The target is a DUF2004 domain-containing protein from Flavobacterium.

Target sequence: MHKTTFLFFWLLLQVQAQSGLPLVKGFEKADFTHPDQQEYQRSWVVNQRSIVLDIYFDNPQTNAEELQQINAFIAQIDTWDNQFCQQFKTDIQSGTKNMVRDYFEFHSELINGKSDQFLKMTRLKRIGIFPNSPEYYAVFDYSLDPEQTDYLLVITVDKNGKILSITIES

Starting minibinder sequence: MKSAELLAIGFDILRRADDADDDPDARRYRLSFLFQAPDGTEITIISRVRGRSADEAVAAVRAVAAEEGITVVDARPLRP

Predicted complex (target, then binder):
């Protein structure tokens, strides 16, 4: 009896260890249950940093297709964050006018004109998702430092993470 | 002028327009503005600006921009 109980407990620990691998990020219909609520806010982890995840529905109730699309999108956020940060590096070094270099130059005094410091400090703070607008699906809000600037560097993407625009917002 | 200089002027215009409206019925509208300096330099800035309507918020921004000699070439409401 003791050996059988111990082996069963050990097997349960192995199952729990396997199920304890990084959980698949996702939402269920129950996460959007308030009958008149169209805007939902969550704390979310992207590349080991906490951000605000906002979801804005056209209607108070989400459907299964919208939910499936949100979950597919969210599964890629870490990859897109890494790609967008690389885009910032490329755009600062570009010889052509662009919004990333304008944002960098505007904040030059805060970072002593140093692009490596800009790239180190500029971080994703918020994602806004518009599930009913696949062509303008999400906005990614980056800030150099929310304590020192109210201005955001904003990337707008479609449902597949394709960059539609890079803008500066206040 | 440089784009970053126009950006600073545009942010000042938007902040002043937003601060000037203390009407309790005003709401903030998310708006896209294309600012143009006299030398032809342009910058697009998205900002939330108070007004009793989107048109009133745009009019407030145009008024402040005019004081600075800056043209609002385009102004469009965006999703909230």
């Amino acid at each position: 009896m003791h050996k059988t109980t111990f082996l069963f407990f050990w097997l349960l620990l192995q199952v729990q260890a396997q199920s304890g691998l990084p959980l698949v990020k996702g939402f269920e219909k129950a996460d959007f249950t308030h009958p008149d609520q169209q805007e939902y806010q969550r704390s979310w982890v992207v590349n080991q940093r906490s951000i605000v995840l906002d979801i804005y529905f056209d209607n108070p109730q989400t459907n299964a297709e919208e939910l499936q699309q949100i979950n597919a999108f969210i599964a890629q956020i870490d990859t897109w964050d890494n790609q967008f940060c690389q885009q910032f590096k490329t755009d600062i070094q570009s010889g052509t006018k662009n919004m990333v270099r304008d944002y960098f130059e505007f904040h030059s005094e805060l970072i002593n004109g140093k692009s490596d410091q800009f790239l180190k400090m500029t971080r994703l703070k918020r994602i806004g998702i518009f599930p009913n607008s696949p062509e303008y699906y999400a906005v990614f809000d980056y800030s150099l430092d929310p304590e020192q600037t109210d201005y955001l560097l904003v990337i707008t993407v479609d449902k597949n993470g394709k960059i539609l625009s890079i803008t500066i917002e206040s | 002028m440089k784009s970053a200089e126009l950006l600073a002027i545009g942010f000042d215009i938007l902040r002043r327009a937003d601060d000037a409206d203390d009407d309790p019925d005003a709401r903030r509208y998310r708006l896209s503005f294309l600012f143009q300096a006299p030398d032809g330099t342009e910058i697009t800035i998205i900002s939330r600006v108070r007004g009793r309507s989107a048109d009133e918020a745009v009019a407030a921004v145009r008024a402040v921009a005019a004081e600075e000699g800056i043209t609002v070439v385009d102004a469009r409401p965006l999703r909230p």

All structures and outcomes below are computed predictions, and none has been checked by experiment.

## Mutant 1: Ala8

The swap Ala8→Arg, in the binder's first helix, greatly improves the modelled interface. The starting design has no dependable placement on the target, whereas the mutant settles with Arg8 against target Phe106. Arginine's long side chain can probably cover an aromatic ring that alanine's methyl group cannot reach. This mutant becomes the working design.

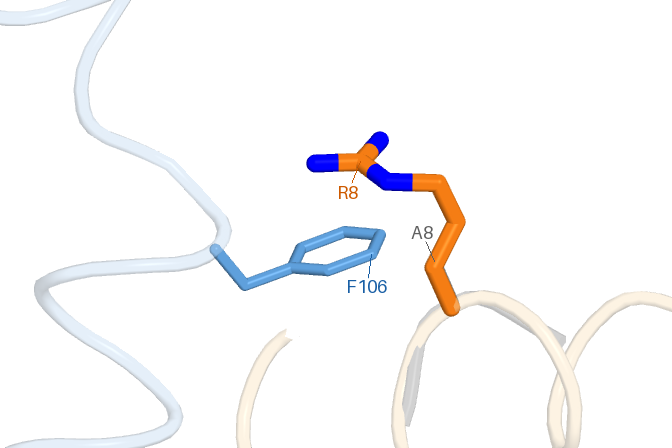
Ala8→Arg beside target Phe106, with the old side chain in gray, the new one in orange and the target in blue. Throughout, dashed lines are the polar contacts of just the one model drawn; the text counts only contacts that most of the models share.

## Mutant 2: Phe11, Arg30, Ile46 and Arg79

Combining Phe11→Met, Arg30→Val, Ile46→Thr and Arg79→Gly gives a mutant far inferior by the score, with no reliable pose. In the working design, Phe11 on the first helix nestles among target Phe106, Tyr151, Ile168 and Ser170, and Arg30 on the first strand forms a salt bridge with target Glu169. Ile46 on the second strand lies against target Thr167 and Glu169, making backbone hydrogen bonds to Ile168 and Ser170 as paired strands do. The binder's loop residue Arg79 rests on target Phe130 and Ser133 and hydrogen-bonds to the latter. With all these sites altered together, no single swap can be blamed.

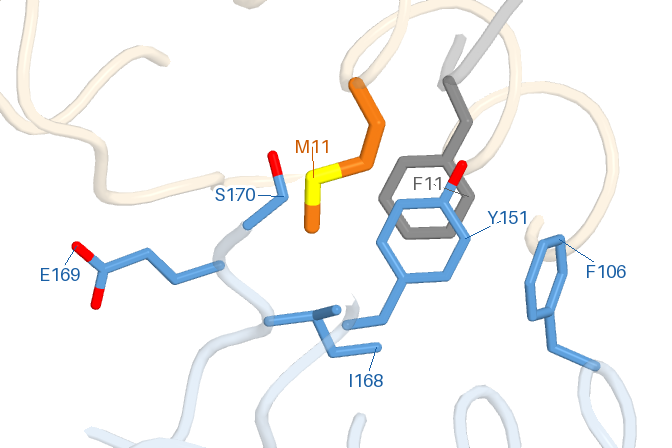
Phe11→Met with target Phe106, Tyr151, Ile168, Glu169 and Ser170.

## Mutant 3: Asp22

With Asp22→Gly, in a binder loop, the modelled interface deteriorates sharply. Neither residue makes lasting contact with the target, although binder Phe11 loses its packing against target Phe106. Glycine may loosen the loop, but the contacts alone do not explain so large a loss.

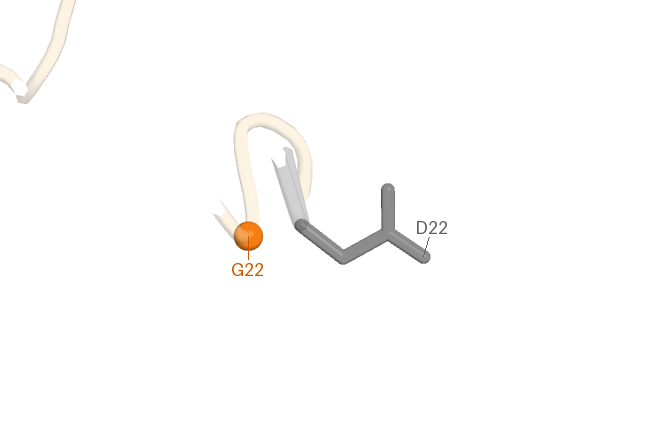
Asp22→Gly, with no target residue near enough to draw.

## Mutant 4: Phe11

Phe11→Tyr is far inferior to the working design by the score. Tyrosine adds only a hydroxyl, yet the binder can no longer be placed with confidence. The site formed by target Phe106, Tyr151, Ile168 and Ser170 may lack either room or a hydrogen-bond partner for that group.

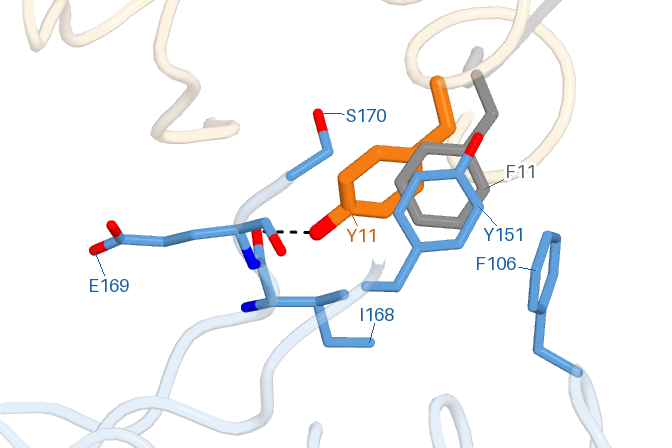
Phe11→Tyr among target Phe106, Tyr151, Ile168, Glu169 and Ser170.

## Mutant 5: Ser3, Arg8, Phe11 and Arg79

When Ser3→Leu, Arg8→Leu, Phe11→Tyr and Arg79→Tyr come together, the modelled interface deteriorates severely and the pose becomes uncertain. Leucine cannot reproduce the hydrogen bond from Ser3, on the first helix, to target Lys97, and the arginines that covered target Phe106 and Phe130 are gone. Since Phe11→Tyr is very damaging alone, the result says little about the other swaps.

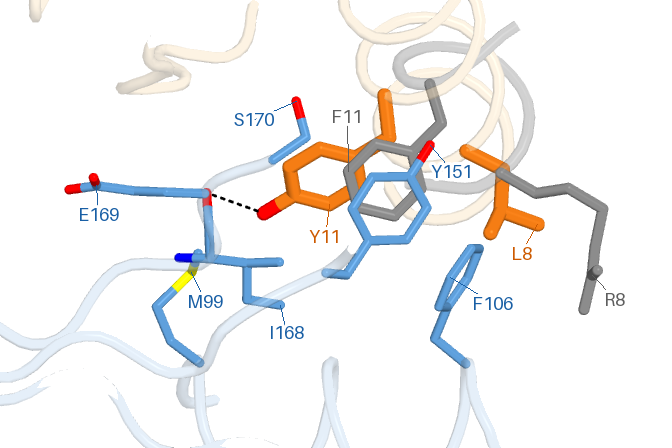
Phe11→Tyr and Arg8→Leu with target Met99, Phe106, Tyr151, Ile168, Glu169 and Ser170.

## Mutant 6: Ala4

Ala4→Tyr, in the first helix, proves far inferior by the score. Alanine sits against target Glu105, while the tyrosine mutant finds no convincing pose. The helix probably passes too close to the target here to admit a large ring.

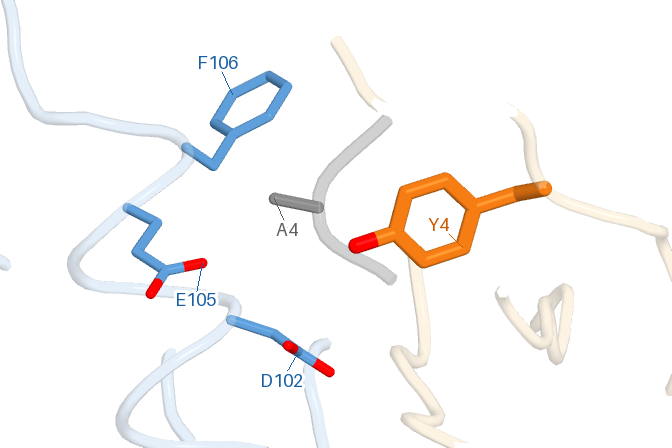
Ala4→Tyr laid onto the working design's pose, near target Asp102, Glu105 and Phe106.

## Mutant 7: Phe11

The modelled interface deteriorates greatly with Phe11→Trp. Tryptophan still meets target Tyr151 and Ser170 but gives up Phe106 and Ile168, the most hydrophobic of phenylalanine's partners. The larger indole apparently cannot seat itself in the same way, suggesting that shape matters here as well as aromatic character.

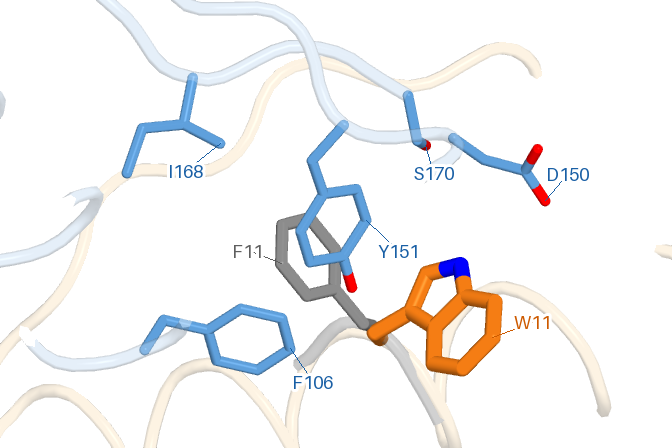
Phe11→Trp with target Phe106, Asp150, Tyr151, Ile168 and Ser170.

## Mutant 8: Arg79

By the score, Arg79→Phe is far inferior. The new ring lies against target Tyr136 instead of Phe130 and Ser133, and it cannot supply arginine's hydrogen bond. Binder Phe11 also parts from target Phe106. This partly polar patch seems to suit a flexible side chain that can both pack and donate hydrogen bonds.

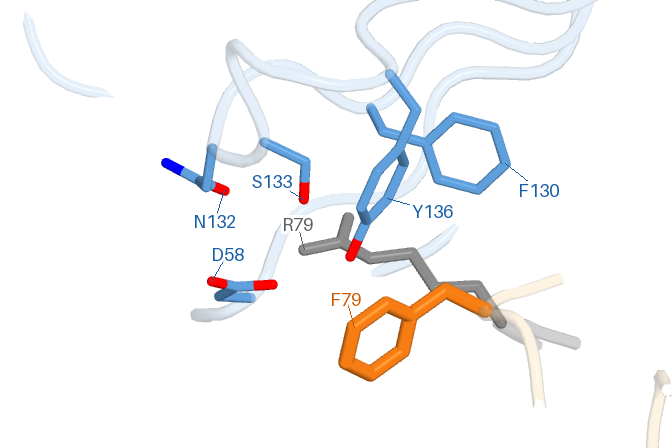
Arg79→Phe with target Asp58, Phe130, Asn132, Ser133 and Tyr136.

## Mutant 9: Phe11 and Arg79

Pairing Phe11→Lys with Arg79→Leu makes the modelled interface deteriorate steeply, leaving no trustworthy pose. Lysine would bring a charge beside hydrophobic target Phe106 and Ile168, while leucine's side chain cannot hydrogen-bond to target Ser133. Either mismatch could be responsible.

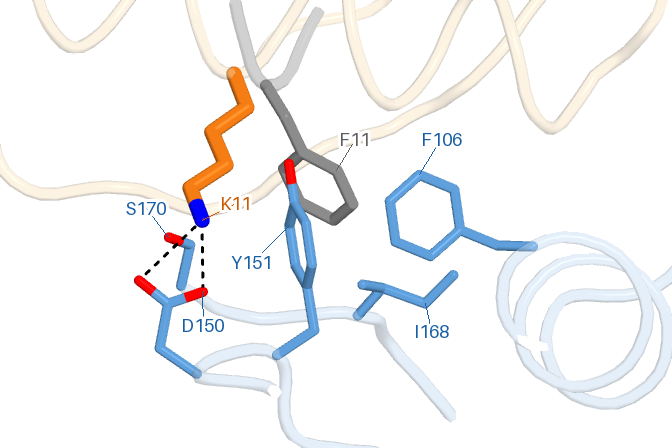
Phe11→Lys with target Phe106, Asp150, Tyr151, Ile168 and Ser170.

## Mutant 10: Phe11 and Arg79

The mutant carrying Phe11→Tyr and Arg79→Ala is far inferior by the score, and its placement is unresolved. Alanine is presumably too short to replace arginine against target Phe130 and Ser133, but the tyrosine alone could account for the outcome. The working design still carries only Ala8→Arg.

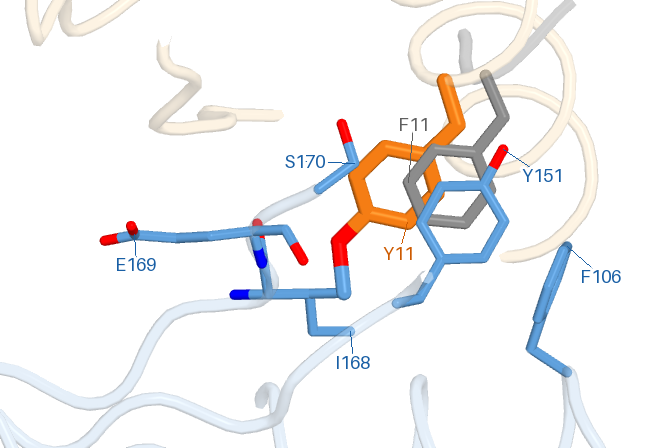
Phe11→Tyr in this mutant, with target Phe106, Tyr151, Ile168, Glu169 and Ser170.

## Mutant 11: Glu5 and Arg76

With Glu5→Asp in the first helix and Arg76→Tyr in the third strand, the modelled interface improves. Neither position consistently touches the target before or after, so the contacts offer no explanation. An effect on the binder's own fold is possible, though it cannot be assigned to either swap. Both enter the working design.

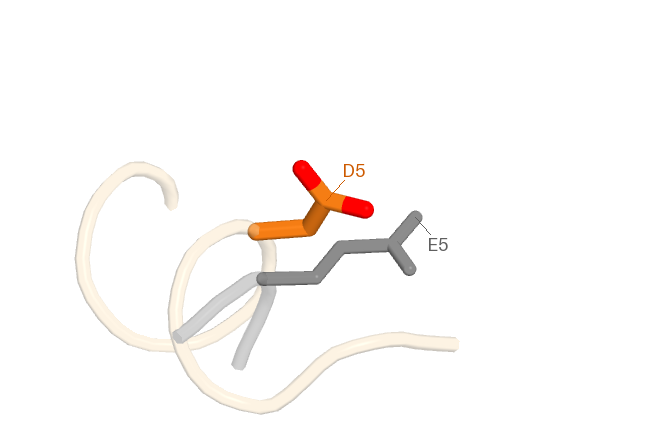
Glu5→Asp, with no target residue close enough to show.

## Mutant 12: Phe11 and Arg30

Phe11→Asn together with Arg30→Gln is far inferior by the score to the updated working design, and no clear pose emerges. Small, polar asparagine is unlikely to fill the phenyl ring's site, and neutral glutamine cannot form a salt bridge with target Glu169. Their separate costs are unknown.

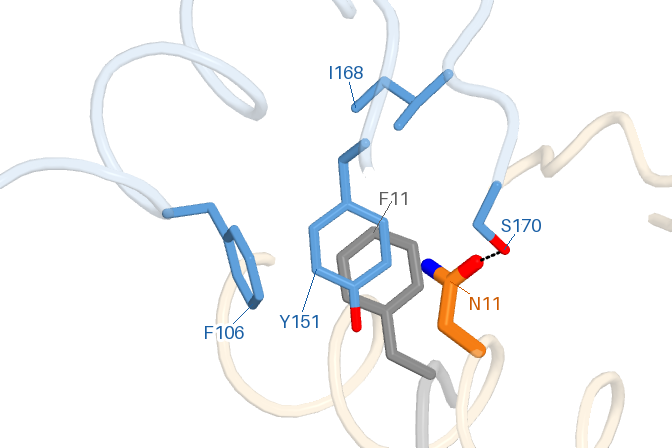
Phe11→Asn with target Phe106, Tyr151, Ile168 and Ser170.

## Mutant 13: Ser47

Ser47→Gly, in the second strand, leaves the score essentially unchanged and is not adopted. Serine's hydrogen bond to target Ser170 gives way to a glancing contact, so that bond appears dispensable. Binder Phe11 gains contact with target Glu169 and loses Phe106. Because that loss is tolerated here, it is probably not the whole explanation for mutants 3, 7 and 8.

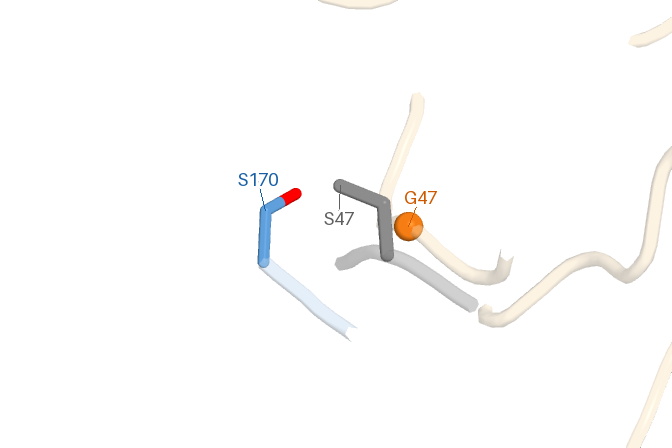
Ser47→Gly beside target Ser170.

## Mutant 14: Gly10, Ser47, Val64 and Pro77

The combination of Gly10→Leu, Ser47→Gly, Val64→Ala and Pro77→Gln is superior by the score. Positions 10, 64 and 77, in the first helix, second helix and third strand respectively, have no persistent target contact in either version, and Gly47 again only grazes target Ser170. Elsewhere, binder Arg8 gains a hydrogen bond to the backbone of target Phe106, while binder Ser3 loses its bond to target Lys97.

Leucine favors helices more than glycine does and might steady the helix bearing Arg8 and Phe11, but no mutant tests it alone. All four swaps pass into the working design.

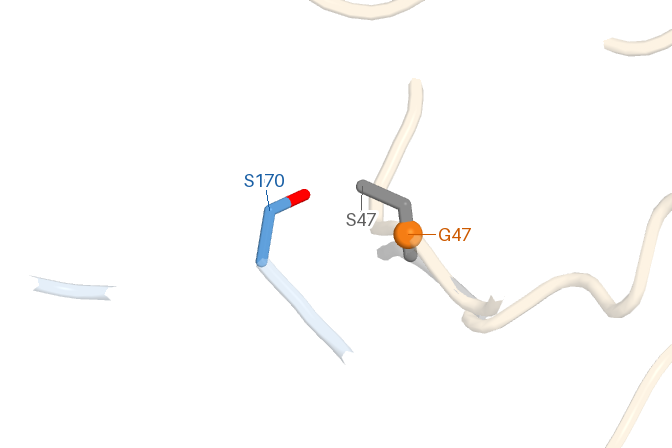
Ser47→Gly in this mutant, next to target Ser170.

## Mutant 15: Ala4, Arg30, Ile45 and Arg79

Under Ala4→Arg, Arg30→Asn, Ile45→Ala and Arg79→Phe, the modelled interface deteriorates drastically and the binder has no assured placement. In the working design, Ala4 brushes target Glu105 and Phe106, and Ile45 on the second strand lightly touches target Ile168. Arg30 forms its salt bridge with target Glu169, while Arg79 now forms one with target Asp58 and still lies on Phe130. Removing both charge pairs is a plausible cause, although Arg79→Phe was already very costly alone.

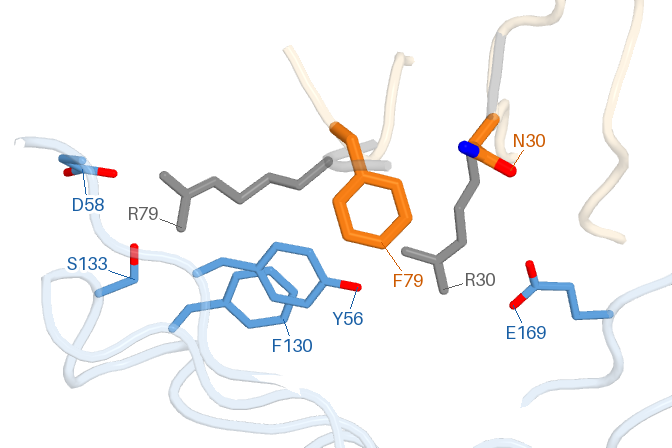
Arg79→Phe and Arg30→Asn laid onto the working design's pose, with target Tyr56, Asp58, Phe130, Ser133 and Glu169.

## The resulting design

Mutant 14 is the best overall, far superior to the start by the score and with a confidently predicted interface. It carries Glu5→Asp, Ala8→Arg, Gly10→Leu, Ser47→Gly, Val64→Ala, Arg76→Tyr and Pro77→Gln.

Final sequence: MKSADLLRILFDILRRADDADDDPDARRYRLSFLFQAPDGTEITIIGRVRGRSADEAVAAVRAAAAEEGITVVDAYQLRP

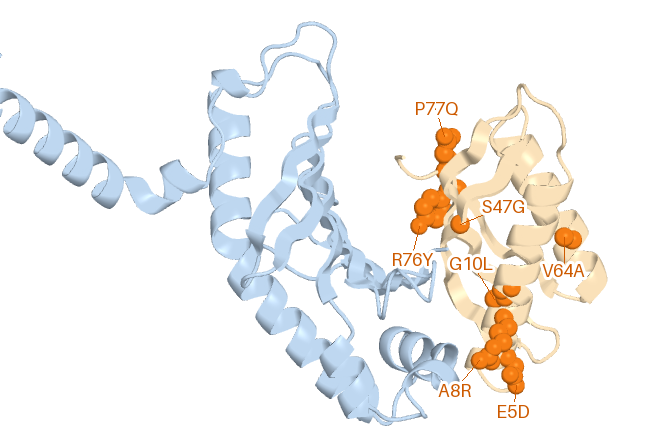
The final complex, with the target in pale blue, the binder in pale orange and side chains that differ from the start as orange spheres.

## What the target wants from a binder

The predictions favor a binder helix with a hydrophobic face and polar edges. Binder Leu7 meets target Asp102, Phe106 and Ile168, and binder Phe11 meets target Tyr151, Ile168 and Ser170. Arginine at binder position 8, the only swap shown to help alone, covers target Phe106 and hydrogen-bonds to its backbone. On either side, binder Ser3 and Arg15 hydrogen-bond to target Asp102 and Tyr151 respectively.

The favored design also pairs a strand with the target, joining the backbone of binder Ile46 to target Ile168 and Ser170, while binder Ile43 rests on target Met99. Positive side chains answer the nearby acids: binder Arg30 and Arg48 pair with target Glu169, and binder Arg79 with target Asp58. Of these binder positions, only 79 is varied alone, so the case for the others rests mainly on modelled contacts.

The predictions argue against tyrosine or tryptophan at binder position 11, where no tested replacement appears in an improved mutant. They also disfavor a bulky ring at 4, glycine at 22 and phenylalanine at 79. They favor keeping position 4 small, phenylalanine at 11, and arginine at 8, at 79 and probably at 30.